Designing a minibinder against a bacterial TIR domain

A tryptophan stands out on one helix of the target, a bacterial TIR domain-containing protein. A second tryptophan lies farther along, with mostly nonpolar residues between them and acidic loops nearby.

Target sequence: MADYTVFVSHSSKDRWIARQVAGLIEERGAQTFLDEKDIQGGDLIPREIQQSIQGCDELLVLMSPYSVDRPWVLIEIGAAWGLDKKVVPIIDKITPDQMPDLLEHHKAIDLNDLSAYLAELESRATEAPS

The binder is a helical miniprotein of 63 residues.

Starting sequence: QFNKKYSKEELERVIEIKKEELKEALKKGEKGKDEITSILKFMAQSPQRKEFGKAILEVLKER

In silico complex, binder last:
């Protein structure tokens, strides 16, 4: 769990929600990297994004009216797929049928059901403990 | 559907073509979203998607 990392992909307009989600993930013992455009967390911008996607165990993408059609969010999803990272869509203020075709085979979790995501996350992070 | 596995030389050329298509579509803002989605689906369905994933990261570095 301490080494499990979730990349949180989101629109800048969803920043407050994304920070709350990241906080809840970190309360469960996992690490997060938020896809924010400013320099926070001490890493260089180019290293921070590329290395964070390469190093994460899963990508959580917050799908909302502000992110569903954003090119940079779509590209982050594509990078995660290309690197065989698990992709988990969390939807807010949209329906599952409004998700981009890139995510047609993914089970979306409604933001109101975030506790279900957190339980699944703990299961993934501890799947082989003793 | 039949996703082609490219030779090494073909793959290098296809990667560069798709990277440039992504960069050009990104310049269009929201107008480029359908084109970007199409390109990403092509890459994700390839038997060589790992190589395309690395190429997508290179586009992200230019963000």
């Amino acid at each position: 769990m301490a080494d499990y990392t979730v990349f949180v992909s989101h629109s800048s307009k969803d920043r407050w929600i994304a920070r709350q989600v990241a906080g809840l993930i970190e309360e469960r013992g996992a690490q997060t990297f938020l896809d924010e455009k400013d320099i926070q967390g001490g890493d260089l911008i180019p290293r921070e994004i590329q290395q964070s996607i390469q190093g994460c165990d899963e990508l959580l993408v917050l799908m909302s009216p502000y992110s569903v059609d954003r090119p940079w969010v779509l590209i982050e999803i594509g990078a995660a797929w290309g690197l065989d990272k698990k992709v988990v869509p969390i939807i807010d203020k949209i329906t599952p049928d409004q998700m981009p075709d890139l995510l047609e085979h993914h089970k979306a979790i409604d933001l109101n059901d975030l506790s279900a995501y957190l339980a699944e996350l703990e299961s993934r992070a501890t799947e082989a403990p003793s | 559907q039949f996703n082609k596995k490219y030779s090494k030389e073909e793959l290098e050329r296809v990667i560069e073509i798709k990277k440039e298509e992504l960069k050009e579509a990104l310049k269009k803002g929201e107008k480029g979203k359908d084109e970007i989605t199409s390109i990403l689906k092509f890459m994700a369905q390839s038997p060589q998607r790992k190589e395309f994933g690395k190429a997508i990261l290179e586009v992200l570095k230019e963000r």

Every structure and outcome here is computed, and none comes from a binding experiment.

The starting design, the first running best, lays three helices against the target stretch from W72 to W81. Binder helix 1 touches the W72 end, helix 2 also reaches the target loop around L102, and helix 3 also meets the neighboring target helix around I53.

Trial 1. What does G53Q do in binder helix 3? Prediction: The variant is expected to bind more weakly and is dropped. The glycine only grazes target G82, and with glutamine the binder cannot be placed reliably. There may be little room for a side chain here, although no contact confirms this.

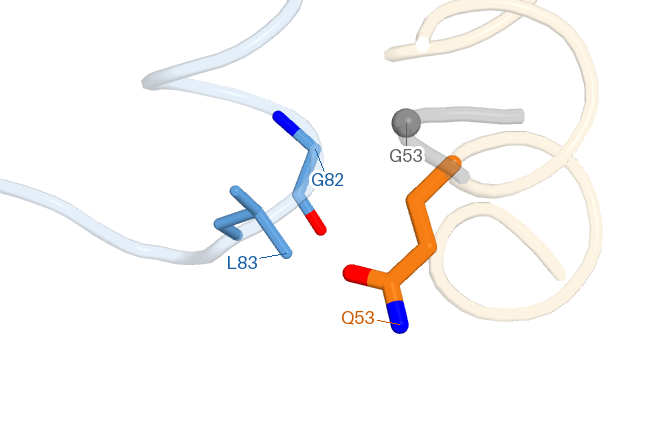
G53Q near target G82 and L83, with the old residue gray, the new one orange and target residues blue. Throughout, dashed lines are the polar contacts of just the one model drawn; only those that persist from model to model count as bonds in the text.

Trial 2. How does L57D/R63Y, in helix 3 and the binder's tail, affect the complex? Prediction: The pair is computed to destabilize it and is set aside. Binder L57 rests against target Q50, I53, Q54, A79 and L83, while binder R63 touches target W72 and forms a salt bridge with D35. The variant has no dependable pose. Putting a charge on a largely nonpolar patch could be costly, as could losing the bridge, but the effects cannot be separated.

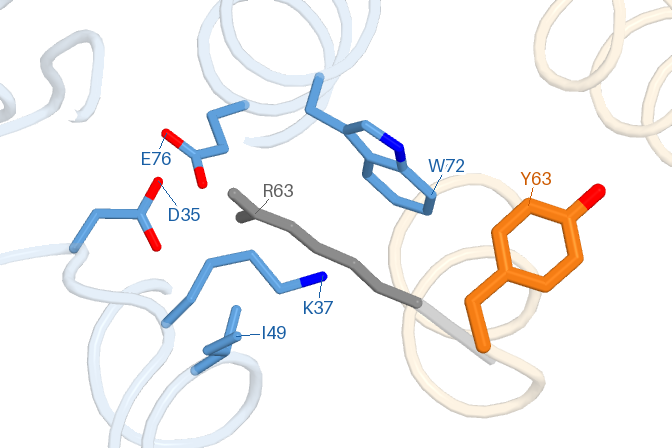
R63Y, overlaid on the earlier pose, with target D35, K37, I49, W72 and E76.

Trial 3. What follows from L60F in helix 3? Prediction: Modelled binding is about the same, and leucine stays. It nestles among target I49, W72, I75 and E76. Phenylalanine preserves the nonpolar character, but the variant's placement is uncertain, so how the ring fits is unknown.

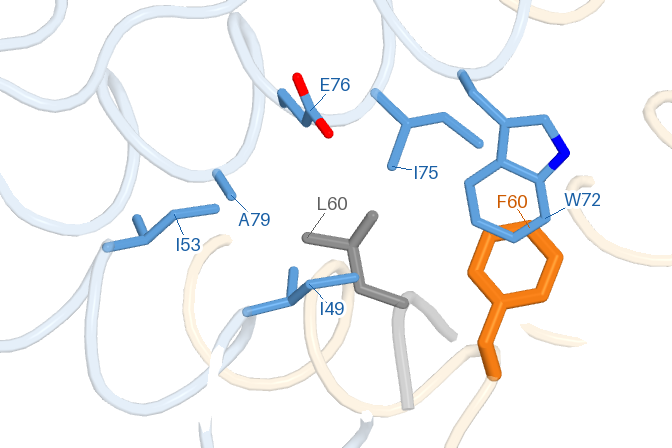
L60F, overlaid on the earlier pose, with target I49, I53, W72, I75, E76 and A79.

Trial 4. How does the design fare with A44V in helix 2? Prediction: It is predicted to bind much more tightly and becomes the running best. Alanine touches target W81, and valine keeps that contact while also reaching G78. A glycine leaves open surface on a helix that a branched side chain can cover, though this contact alone may not explain so large a gain.

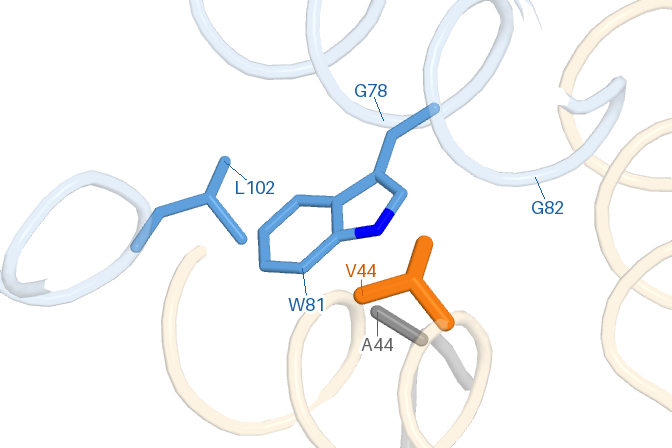
A44V with target G78, W81, G82 and L102.

Trial 5. What is the effect of R49Y in helix 3? Prediction: The replacement is predicted to destabilize the complex greatly, so arginine remains. Binder R49 lies against target G82 and forms a salt bridge with D84. Tyrosine touches both and hydrogen-bonds to D84, while binder I56 loses target I75. A neutral hydrogen bond seems a poor substitute for a charge pair here.

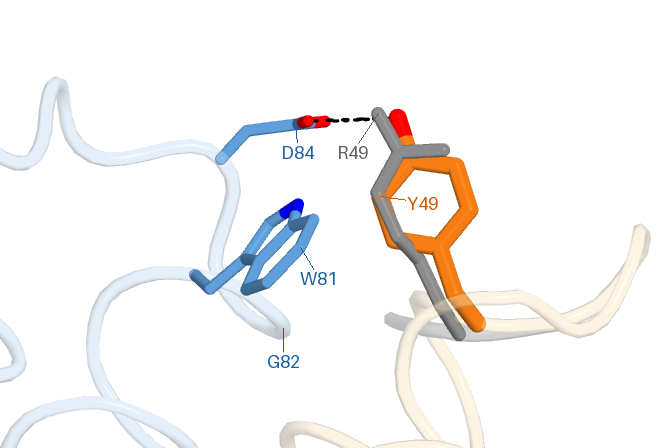
R49Y with target W81, G82 and D84.

Trial 6. What happens when T37D/L60H alters helices 2 and 3 together? Prediction: Tighter binding is expected, and both replacements enter the running best. Binder T37 touches target D101 and L102. Aspartate instead lies against P100 and D101 and hydrogen-bonds to the backbone of D101 and L102, despite the like charge on D101. At binder position 60, histidine keeps leucine's contacts with target W72 and I75, adds I53 and E76, and hydrogen-bonds to E76. The new hydrogen bonds may help, but neither replacement can be credited alone.

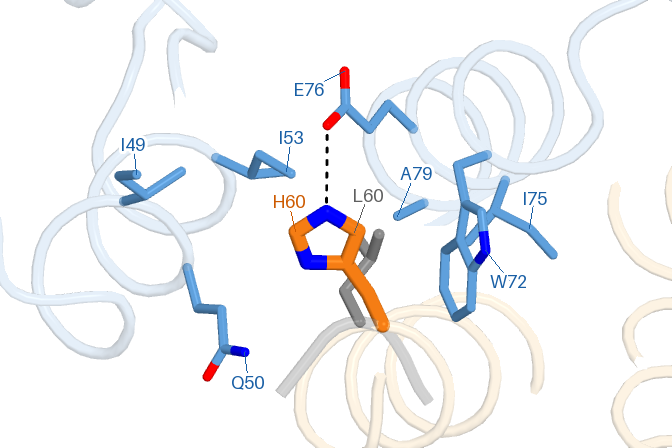
L60H with target I49, Q50, I53, W72, I75, E76 and A79.

Trial 7. What comes of K50R in helix 3? Prediction: Computed binding hardly changes, and lysine is retained. It only brushes target G82, L83 and D84, whereas arginine settles against L83 and forms a salt bridge with D84. Binder H60 meanwhile loses target W72. That loss may offset the bridge, or D84, already paired with binder R49, may gain little from another partner.

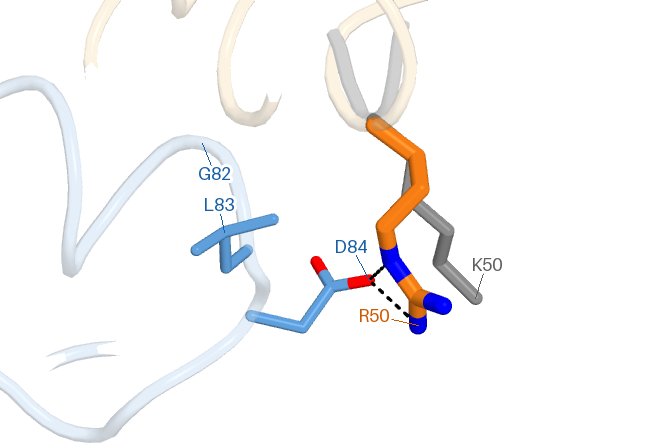
K50R with target G82, L83 and D84.

Trial 8. How does D37M/H60V compare with the running best? Prediction: It is predicted to bind far more weakly and is discarded. Methionine touches target L74, P100, D101 and L102 but lacks aspartate's backbone hydrogen bonds. Valine retains only target W72, giving up I53, I75 and the hydrogen bond to E76. Elsewhere, binder R63 leaves target W72, and binder K50 gains a backbone hydrogen bond with target G82. Lost polar bonds, valine's shorter reach or both could be responsible.

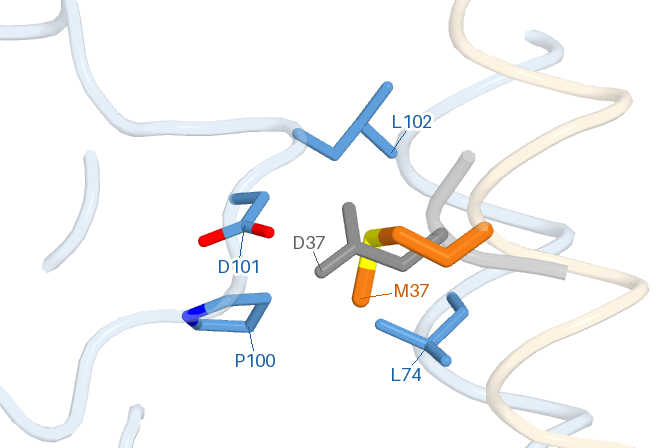
D37M with target L74, P100, D101 and L102.

Trial 9. What does H60I do on its own? Prediction: It stabilizes the modelled complex and is carried forward. Isoleucine gives up histidine's contacts with target I53, W72 and E76, keeps I75, and reaches I49 and Q50. Binder I36 also gains target I75, and binder R63 gains target P46. Well-fitted nonpolar packing apparently outweighs the hydrogen bond to E76.

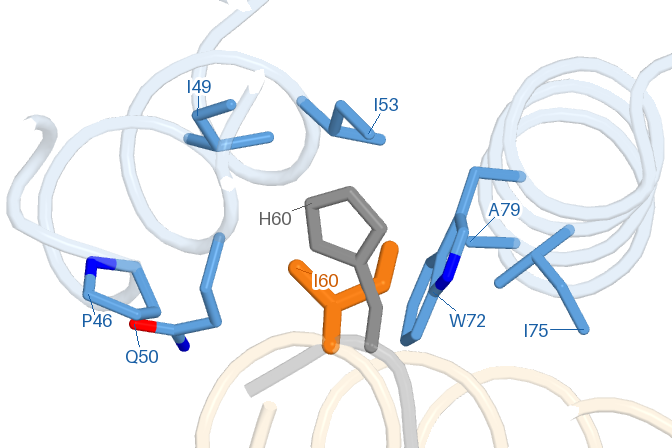
H60I with target P46, I49, Q50, I53, W72, I75 and A79.

Trial 10. How does the complex respond to V59T in helix 3? Prediction: A large destabilization is computed, so valine stays. Valine leans on target W72, while the similarly sized threonine makes no lasting target contact. Binder I56, I60 and R63 lose target I75, I49 and P46, respectively, although binder K50 gains a salt bridge with target D84. Exchanging a methyl for a hydroxyl seems to loosen packing along the helix.

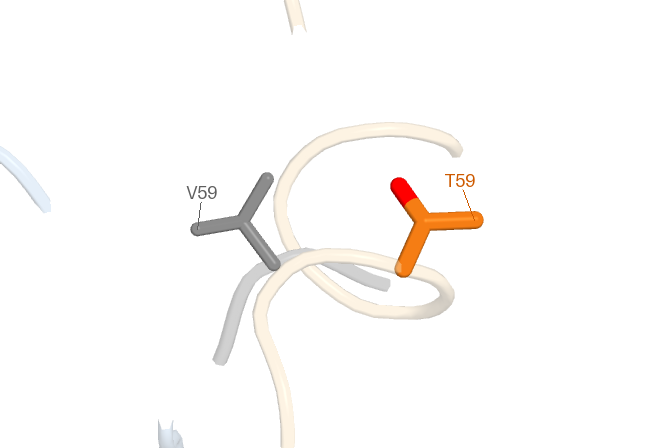
V59T, with the old binder overlaid on the new pose and no target residue near enough to draw.

Trial 11. What results from lengthening an acidic side chain with D37E? Prediction: Expected binding is essentially unchanged, and the running best keeps aspartate. Glutamate preserves the hydrogen bonds to the backbone of target D101 and L102, adds L74 and avoids the close approach of like charges. Binder I36 loses target I75, and binder K41 shifts from target D101 to L102. Either carboxylate appears able to hold this loop.

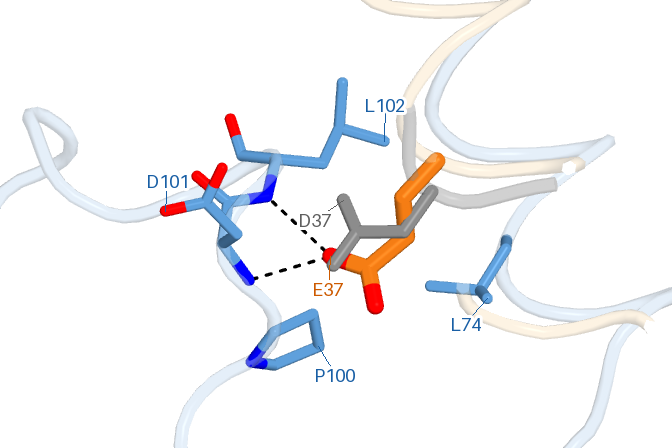
D37E with target L74, P100, D101 and L102.

Trial 12. What does K61L do near the end of helix 3? Prediction: The modelled complex is about as stable as before, and the replacement is not adopted. Lysine touches target Q50, whereas leucine touches target R47. This looks like an even trade at the edge of the interface, where the lysine has no salt bridge to lose.

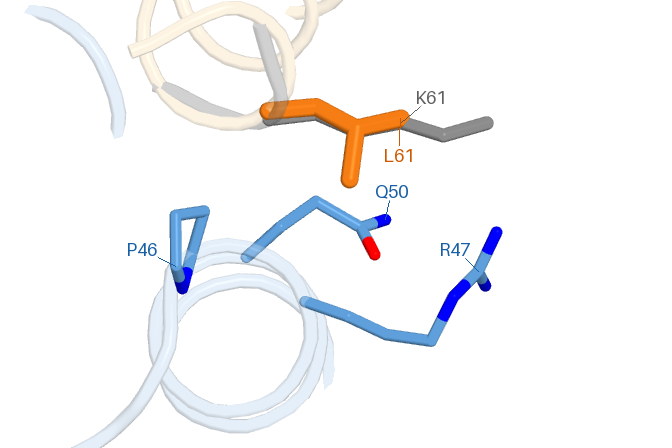
K61L with target P46, R47 and Q50.

Trial 13. How does V44Y in helix 2 affect binding? Prediction: Much weaker binding is expected, and valine remains. Tyrosine keeps valine's contact with target W81 but loses G78. Binder E30 and K41 stop packing against target D69 and D101, respectively, while binder K50 gains target D84 and binder I60 gains target W72. The ring is probably too bulky for this spot and shifts the binder.

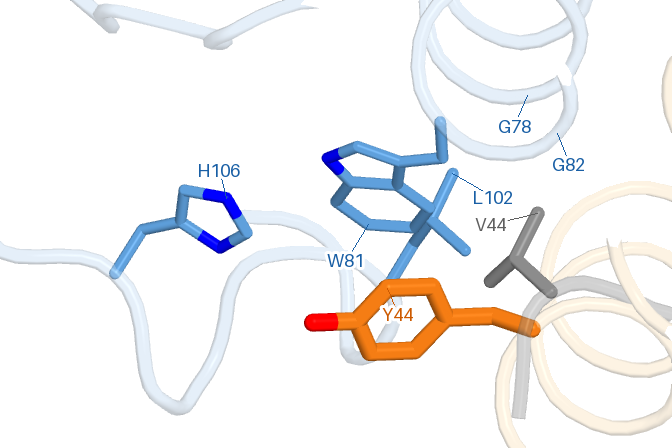
V44Y with target G78, W81, G82, L102 and H106.

Trial 14. What follows from L57E in helix 3? Prediction: It is predicted to destabilize the complex severely and is rejected. Leucine spans target Q50, I53, Q54, A79 and L83. Glutamate lies against only S52 and I53, hydrogen-bonding to the backbone of I53 and Q54. Binder L26, E30 and D37 also lose packing against target W72, D69 and P100, respectively. The new polar bonds apparently cannot repay the lost nonpolar burial.

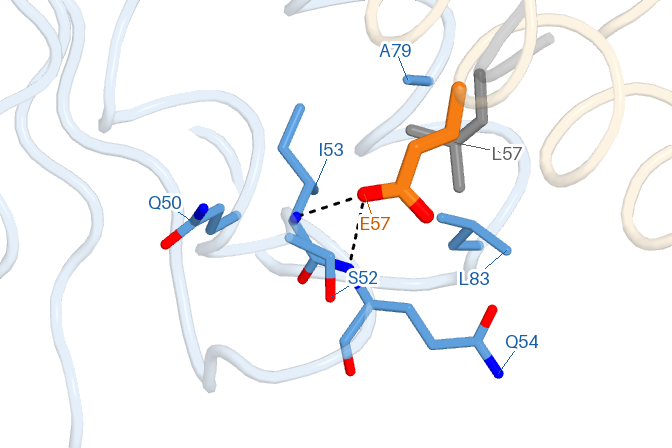
L57E with target Q50, S52, I53, Q54, A79 and L83.

Trial 15. How does the design fare with R49K? Prediction: It is computed to bind about as tightly, so arginine stays. Lysine reproduces both the contact with target G82 and the salt bridge with D84. Taken with the tyrosine result, this suggests that positive charge matters more here than the group carrying it.

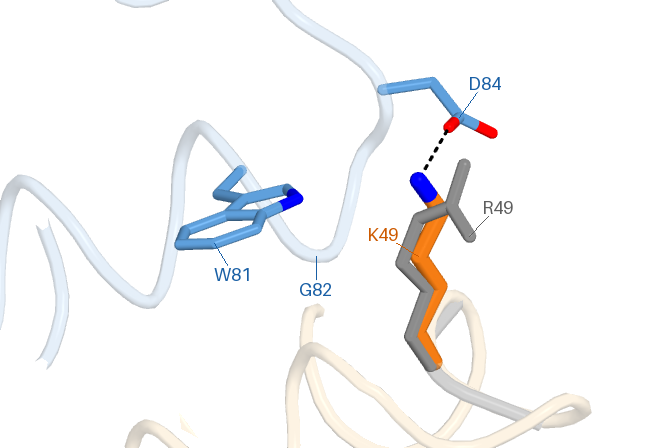
R49K with target W81, G82 and D84.

Trial 16. What is the effect of K41R in helix 2? Prediction: Modelled stability holds level, and lysine is kept. Lysine touches target D101 and forms a salt bridge with E104. Arginine touches D101 and L102 without that bridge, so the added packing may balance the lost charge pair.

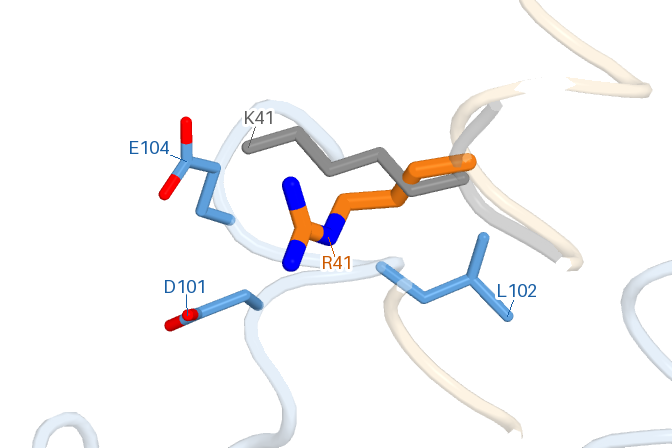
K41R with target D101, L102 and E104.

Trial 17. What happens with V44G in helix 2? Prediction: Binding is expected to stay about the same, and valine is retained. Glycine loses target G78 and scarcely reaches W81, but binder Q45 now meets W81 and binder K41 gains target L102. Binder L57 loses target A79. The neighbors may compensate, although the contacts do not explain why glycine matches valine when alanine, in an earlier design, falls far short.

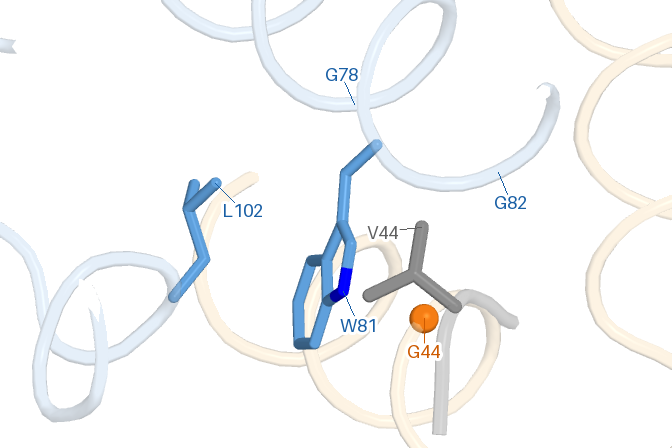
V44G with target G78, W81, G82 and L102.

The best design overall comes from trial 9 and carries T37D/A44V/L60I relative to the start. It is predicted to bind much more tightly than the starting design, and its interface is modelled with confidence.

Final sequence: QFNKKYSKEELERVIEIKKEELKEALKKGEKGKDEIDSILKFMVQSPQRKEFGKAILEVIKER

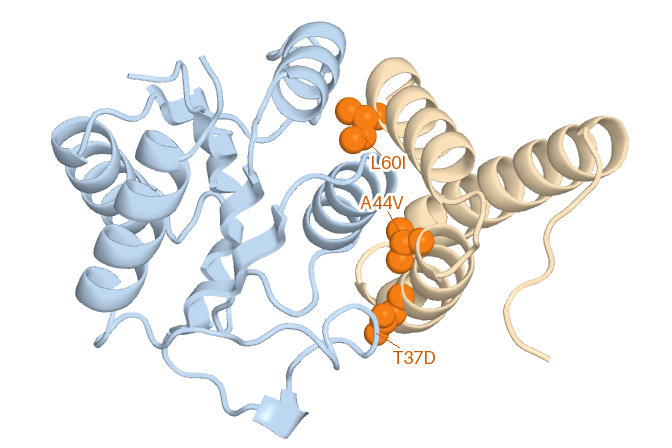
The final complex, with the target pale blue, the binder pale orange and the side chains that differ from the start as orange spheres.

Against this target, the predictions favor a nonpolar center. Binder L26, I36, L40 and I56 gather around target I75, binder L57 covers the patch around target I53, A79 and L83, and binder V59 rests on target W72. Isoleucine is preferred to histidine at binder position 60. Valine suits position 44, beside target G78 and W81, though glycine is tolerated.

Around that center, they favor arginine or lysine at binder position 49 to pair with target D84. Aspartate and glutamate serve about equally at position 37, bonding to the backbone of target D101 and L102, although their advantage over threonine is never isolated. Binder positions 50, 41 and 61 tolerate the replacements tried. The choices to avoid in the binder are an acid at 57, threonine at 59, tyrosine at 44 or 49 and, with less structural support, glutamine at 53.